Biochemist: The target is glycine cleavage system H protein: MSIKFSEDHEWVEPKGDDMVVIGITDFAQEQLGDLVYVELPEAGDECSRGENISVIESVKAASDLVAPVSGTIVEVNGRLEDEPELVTEDSMGEGWFIKVKLSSPEELDDLMDESAYKNFIEE

The starting minibinder is: SRRRRRRRRRRRRRRKIRRVRRKIRKYEAELKRLEKSGKDNEREIRRVRRIIEILEIVLARLEAQ

Predicted complex (target, then binder):
Amino acid sequence: MSIKFSEDHEWVEPKGDDMVVIGITDFAQEQLGDLVYVELPEAGDECSRGENISVIESVKAASDLVAPVSGTIVEVNGRLEDEPELVTEDSMGEGWFIKVKLSSPEELDDLMDESAYKNFIEE
Amino acid sequence: SRRRRRRRRRRRRRRKIRRVRRKIRKYEAELKRLEKSGKDNEREIRRVRRIIEILEIVLARLEAQ
Repeated sequence: MSIKFSEDHEWVEPKGDDMVVIGITDFAQEQLGDLVYVELPEAGDECSRGENISVIESVKAASDLVAPVSGTIVEVNGRLEDEPELVTEDSMGEGWFIKVKLSSPEELDDLMDESAYKNFIEE
Repeated sequence: SRRRRRRRRRRRRRRKIRRVRRKIRKYEAELKRLEKSGKDNEREIRRVRRIIEILEIVLARLEAQ
């Protein structure tokens, strides 16, 4: 299954076994500018689609990571708490935020594919 | 239990505070190094000062919880 995108500018990469990796898109990172502080949830925390699950402080603004899907957070990228610049440098790779074991895998069908997302951000 | 959940939240908050304070110390040390270097670091000095300012705001927020 290919990478998916939310209207809140999160990317969601399926990894099999109802596991996904989640972060913010290059578009979101560019809008925020340099990141200063990232507050992550903890492994074992539950998330529900639409819930604010992480706080992002940048030189321009504060924002939230909004859960694009529901599940159990199984891993967080602890590097972001010490090196938030990873998001600026590689938002869709090393700058990933969380890994989630999905409780409602069908929610992926409500997300945009890459083509739809590209059209969405050009509006 | 309610008591157990309150203890977990307090520990999480304390860990976040310690982490932010450590970051402030790191950037304060960086600022001192930049100011002593004798190089034209004005832009980088302003950037580091802004970062410290933001972290101080985050710290105040965490301490008020």

Structural biologist: None of these binders has been made or tested, so every structure and binding effect is a prediction.

Biochemist: The first step puts arginine in place of Lys23, phenylalanine in place of Ile54 and phenylalanine in place of Leu55. What happens?

Structural biologist: The modelled interface deteriorates sharply. Lys23, on the binder's first helix, hydrogen-bonds to the backbone of target Glu81 and Asp82, while Ile54 and Leu55, on its second, rest against target Val36. The variant has no reliable placement. The rings may crowd Val36, but no mutation is isolated.

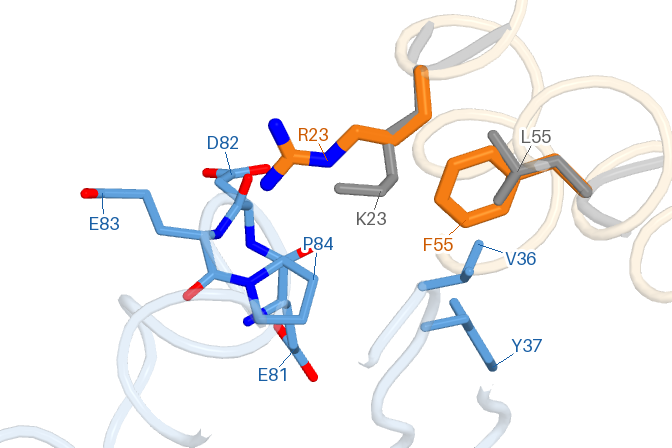
Arginine in place of Lys23 and phenylalanine in place of Leu55, overlaid on the parent's pose near target Val36, Glu81 and Asp82, with old side chains gray, new ones orange and target residues blue. Throughout, dashed lines are the polar contacts of just the one model drawn; only those that persist from model to model count as bonds in the text.

Biochemist: What about lysine in place of Arg8?

Structural biologist: The predicted effect is neutral. Neither side chain at this first-helix position makes lasting contact with the target. Arg8 stays.

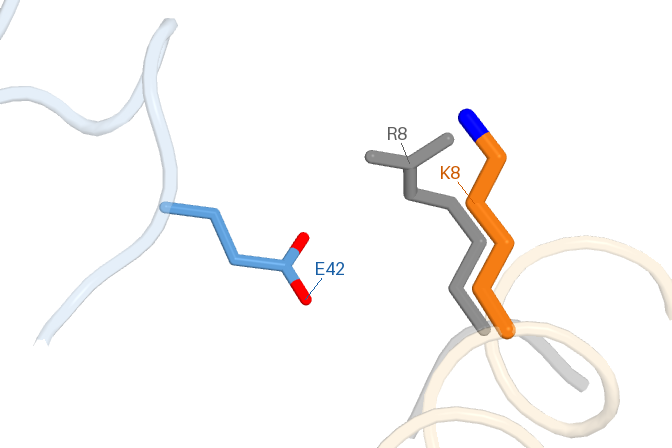
Lysine in place of Arg8, with target Glu42.

Biochemist: And tyrosine in place of Arg19?

Structural biologist: That is expected to hurt badly. Arg19, on the first helix, lies against target Glu81 and forms a salt bridge with it. Tyrosine removes the charge and adds a rigid ring, which may explain why the binder's position becomes uncertain.

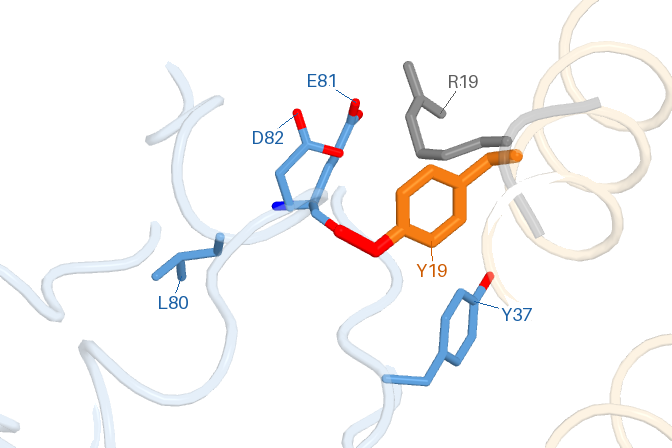
Tyrosine in place of Arg19, near target Tyr37 and Glu81.

Biochemist: Next come lysine in place of Arg15, leucine in place of Lys23 and tyrosine in place of Leu62.

Structural biologist: This variant is much less likely to bind, by the model. In the parent sequence, Arg15 pairs with target Glu42, Lys23 bonds to the target backbone, and second-helix Leu62 only grazes target Tyr37 and Glu39. No dependable complex emerges to show which mutation matters.

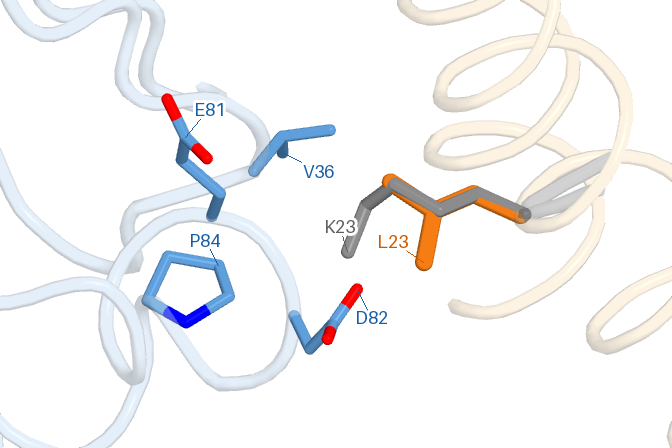
Leucine in place of Lys23, overlaid on the parent's pose near target Asp82 and Pro84.

Biochemist: How about lysine in place of Arg19, tyrosine in place of Arg22 and leucine in place of Ile54?

Structural biologist: The predicted effect is negative, and the docking is uncertain. Tyrosine cannot keep Arg22's salt bridge to target Asp82, though the conservative mutations facing target Glu81 and Val36 could also contribute.

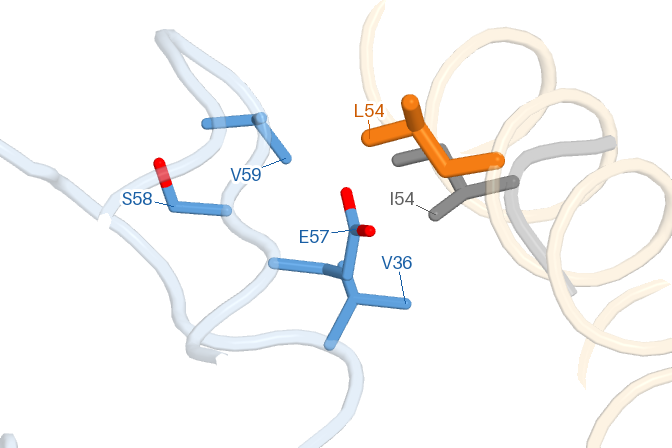
Leucine in place of Ile54, near target Val36 and Val59.

Biochemist: What does tryptophan in place of Lys16 do?

Structural biologist: The modelled interface deteriorates. Lys16, on the first helix, lies along target Glu39 and pairs with its charge. A bulky, neutral ring probably suits that acid poorly, and the model finds no convincing fit.

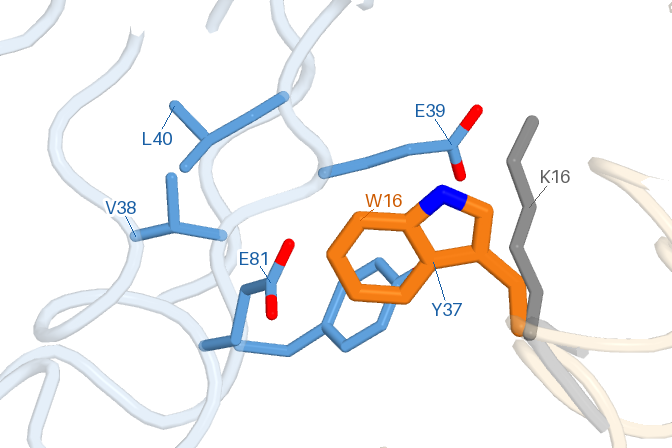
Tryptophan in place of Lys16, near target Tyr37 and Glu39.

Biochemist: And leucine in place of Lys23, alone?

Structural biologist: The modelled interface improves, so this becomes the parent sequence. Leucine gives up lysine's backbone hydrogen bonds and settles against target Asp82 and Pro84. Binder Lys26 now bonds to the Asp82 backbone and forms a salt bridge with target Glu85. Leucine seems to supply nonpolar contact with the proline while its neighbor takes over the polar work.

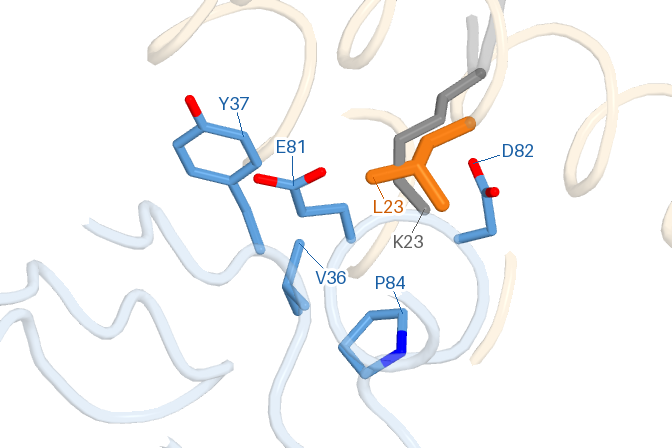
Leucine in place of Lys23, near target Asp82 and Pro84.

Biochemist: Now take leucine in place of Arg19, glutamate in place of Leu23 and tryptophan in place of Tyr27.

Structural biologist: The predicted effect is strongly negative, with no trustworthy arrangement. These first-helix mutations remove the charge facing target Glu81, put an acid beside target Asp82, and remove the hydroxyl that bonds to target Glu85. Any could be costly.

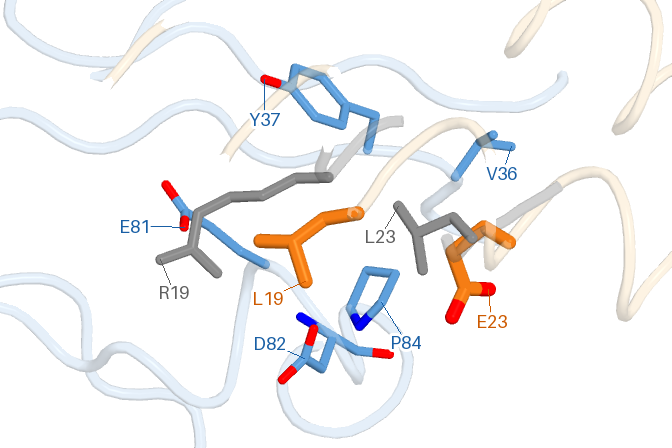
Glutamate in place of Leu23 and leucine in place of Arg19, near target Glu81, Asp82 and Pro84.

Biochemist: What about histidine in place of Arg15?

Structural biologist: The modelled interface holds about level. First-helix Arg15 forms salt bridges with target Glu42 and Glu81, whereas histidine just brushes Glu42, and binder Leu23 gains contact with target Tyr37. Those bridges appear dispensable, but the parent sequence keeps arginine.

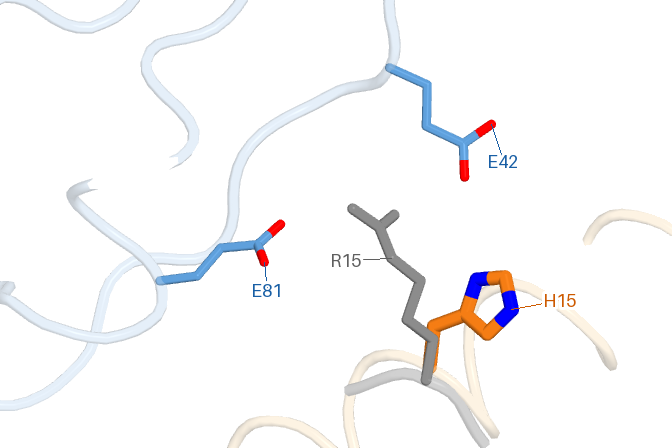
Histidine in place of Arg15, near target Glu42 and Glu81.

Biochemist: Then phenylalanine in place of Arg19, asparagine in place of Arg50 and threonine in place of Leu55?

Structural biologist: Together they are expected to hurt greatly, and the binder cannot be placed with confidence. The charge facing target Glu81 goes, asparagine may be too short for Arg50's bond to the target's Val59 backbone, and threonine offers target Val36 less nonpolar surface.

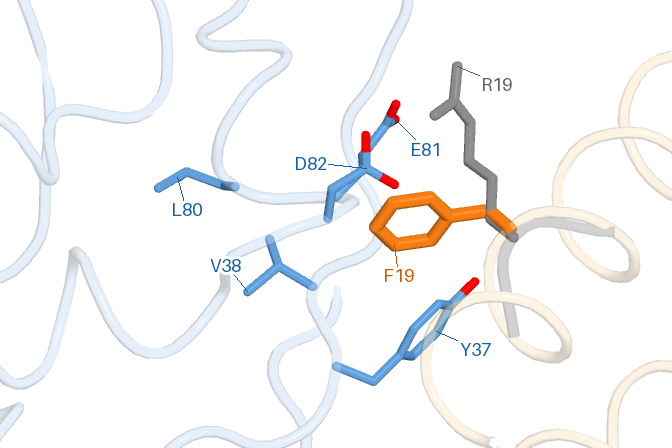
Phenylalanine in place of Arg19, overlaid on the parent's pose near target Tyr37 and Glu81.

Biochemist: How does phenylalanine in place of Leu55 fare by itself?

Structural biologist: It is less likely to bind, by the model. The ring keeps leucine's contact with target Val36 and adds Tyr37, and binder Arg19 gains a bond to the target's Glu81 backbone. But binder Arg22, Leu23 and Lys26 all lose interactions with target Asp82. Extra bulk on the second helix may shift the first.

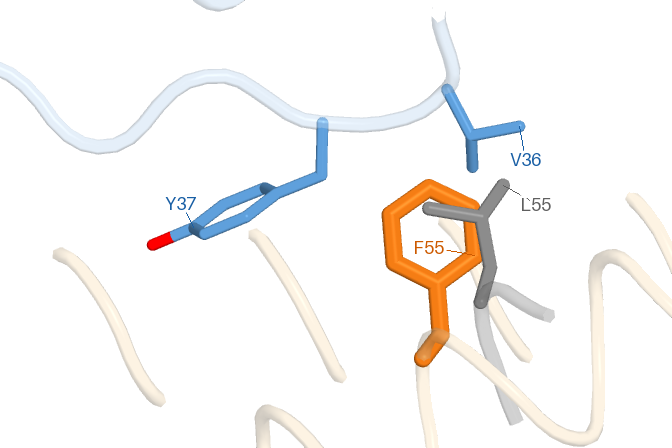
Phenylalanine in place of Leu55, near target Val36 and Tyr37.

Biochemist: Next are lysine in place of Arg19, valine in place of Ile54 and proline in place of Leu62.

Structural biologist: The predicted effect is negligible, and none is kept. Lysine preserves the bridge to target Glu81, valine still meets target Val36, and proline loses only a glancing touch on target Tyr37. Elsewhere, gains and losses appear to cancel.

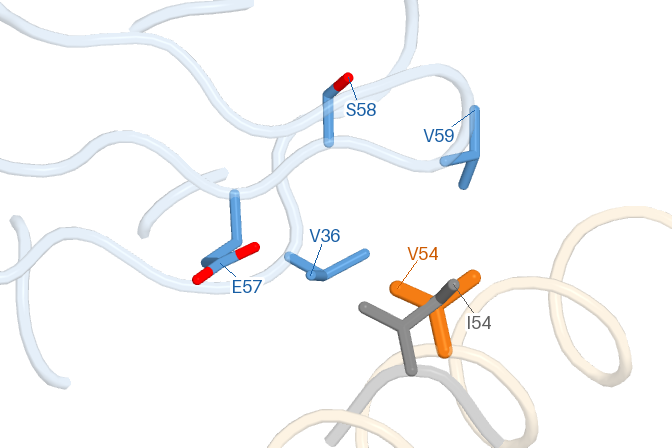
Valine in place of Ile54, near target Val36 and Val59.

Biochemist: And lysine in place of Arg15, glutamate in place of Lys16 and valine in place of Leu23?

Structural biologist: The modelled interface deteriorates severely, leaving no credible pose. Glutamate probably repels target Glu39, Lys16's former partner, but the shorter side chains facing target Glu42 and Pro84 may share the blame.

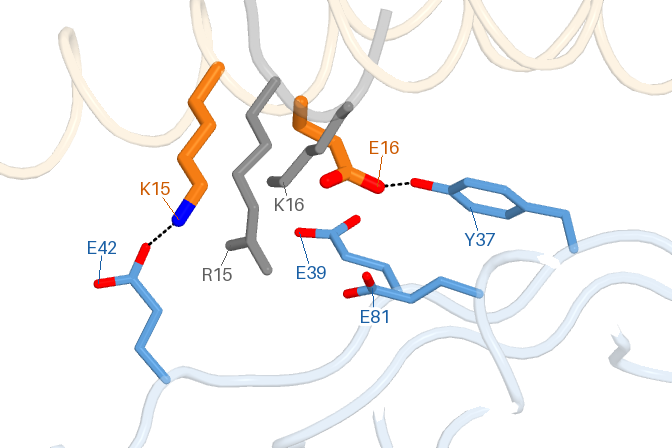
Glutamate in place of Lys16 and lysine in place of Arg15, near target Glu39 and Glu42.

Biochemist: What about methionine in place of Leu23?

Structural biologist: It is about as likely to bind, by the model, and leucine stays. Methionine trades contact with target Asp82 and Pro84 for light touches on Val36, Tyr37 and Glu81. Binder Arg22 and Lys26 lose salt bridges, while Arg19 gains a hydrogen bond to target Tyr37. These contacts don't readily explain the tie.

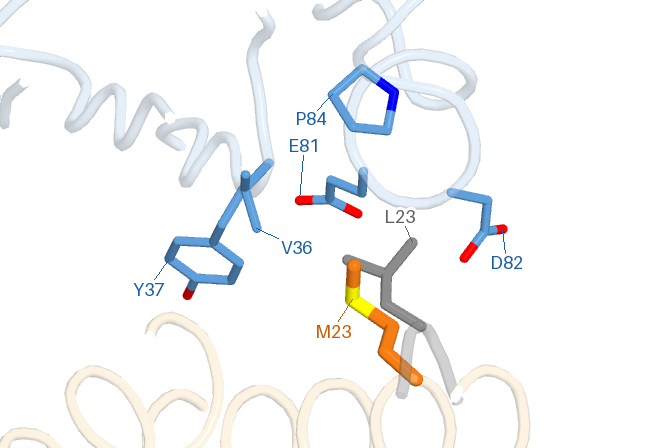
Methionine in place of Leu23, near target Tyr37, Asp82 and Pro84.

Biochemist: Now tyrosine in place of Arg19, tryptophan in place of Val20 and tyrosine in place of Leu23.

Structural biologist: The predicted effect is heavily negative, and the complex is poorly defined. Large rings may overfill the space where binder Val20 meets target Tyr37 and Leu23 meets target Pro84. Tyrosine at 19 is also predicted to hurt alone.

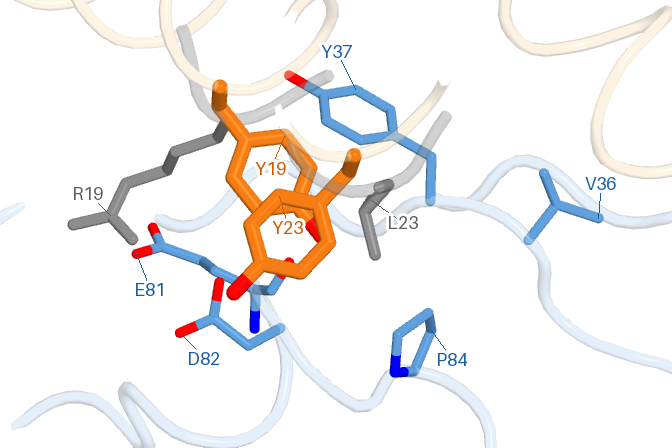
Tyrosine in place of Arg19 and of Leu23, overlaid on the parent's pose near target Tyr37, Glu81 and Pro84.

Biochemist: What does arginine in place of Lys16 do?

Structural biologist: It is expected to help, and joins the parent sequence. Arginine keeps the packing and salt bridge with target Glu39 and adds a hydrogen bond to the target's Leu40 backbone. Its longer reach and extra hydrogen-bond donors probably allow both.

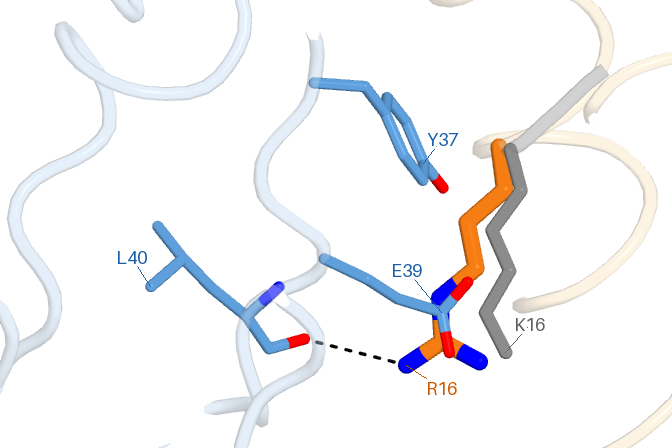
Arginine in place of Lys16, near target Glu39 and Leu40.

Biochemist: And tyrosine in place of Leu62, alone?

Structural biologist: The binder becomes far less likely to bind, by the model, and has no settled position. Leucine only skims target Tyr37 and Glu39, so lost contacts explain little. The ring may not fit there.

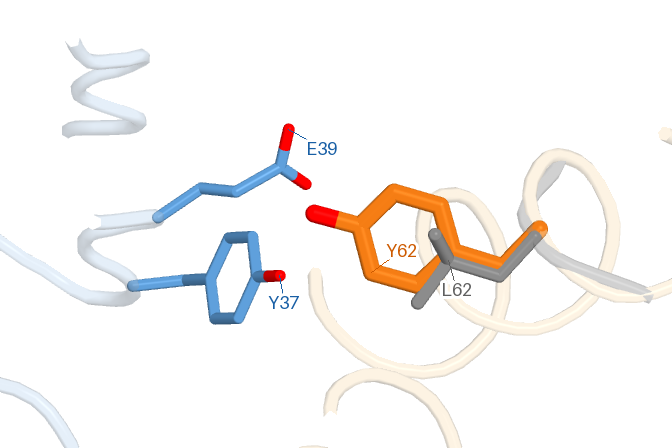
Tyrosine in place of Leu62, overlaid on the parent's pose near target Tyr37 and Glu39.

Biochemist: How about proline in place of Arg4, glutamine in place of Arg19 and valine in place of Ile54?

Structural biologist: The modelled interface improves greatly, and all three enter the parent sequence. Position 4 makes no lasting target contact either way. Glutamine gives up the salt bridge but lies against target Tyr37 and Glu81, hydrogen-bonding to the backbone of Val38 and Glu81. Valine keeps target Val36 and loses Val59. Binder Arg22 gains a bridge to Glu81, and Leu23 reaches Tyr37. Glutamine's amide, both donor and acceptor, plausibly suits that backbone, but this step cannot assign the credit.

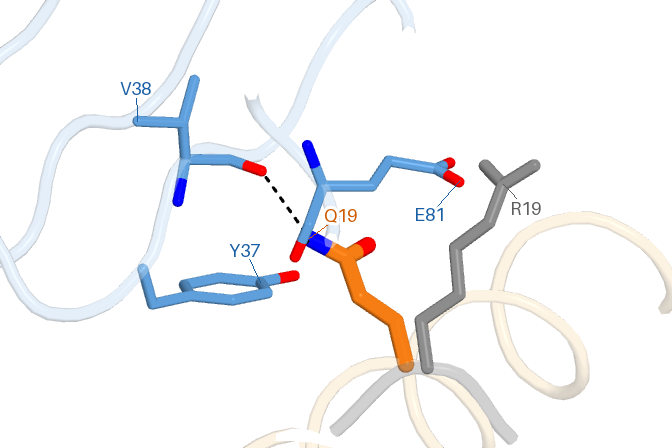
Glutamine in place of Arg19, near target Tyr37, Val38 and Glu81.

Biochemist: What about tyrosine in place of Arg47?

Structural biologist: That is expected to hurt considerably. Arg47, on the second helix, forms a salt bridge with target Asp34. Neutral tyrosine cannot, which may be why the model no longer docks the binder reliably.

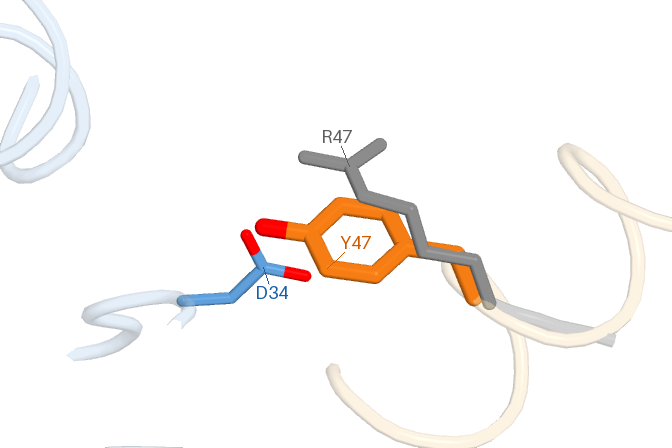
Tyrosine in place of Arg47, near target Asp34.

Biochemist: Which design comes out best?

Structural biologist: The one carrying Pro4, Arg16, Gln19, Leu23 and Val54. Its interface is confidently predicted, and it is far more likely to bind than the start, by the model: SRRPRRRRRRRRRRRRIRQVRRLIRKYEAELKRLEKSGKDNEREIRRVRRIIEVLEIVLARLEAQ

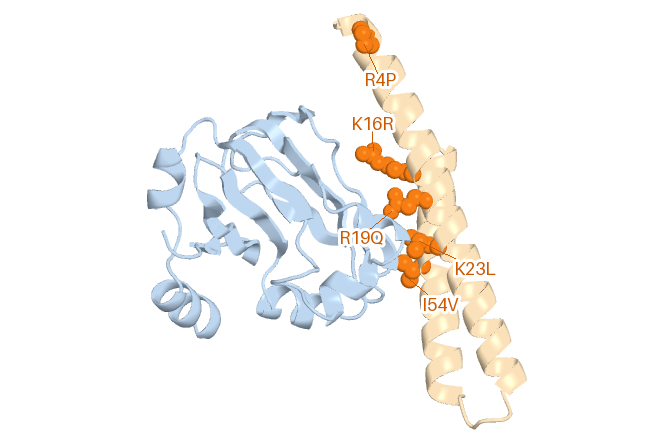
The final complex, with the target pale blue, the binder pale orange and side chains that differ from the start as orange spheres.

Biochemist: So what does this target want from a binder?

Structural biologist: The predictions favor positive charges around a compact nonpolar core. Binder Arg16 pairs with target Glu39 and Arg47 with Asp34, and an aromatic at either position is expected to hurt. Binder Arg11, Arg12, Arg15, Arg22, Lys26 and Arg61 meet further target acids, though position 15 tolerates histidine.

In the core, binder Ile51, Val54 and Leu55 cover target Val36, while Val20 and Val58 meet target Tyr37. Position 23 favors a medium-sized nonpolar side chain, leucine or methionine, over lysine. Position 19 appears to suit a flexible hydrogen bonder, glutamine in the best design. Avoid aromatic rings at 19, 55 and 62, and probably acids at 16 and 23, though those appear only alongside other mutations.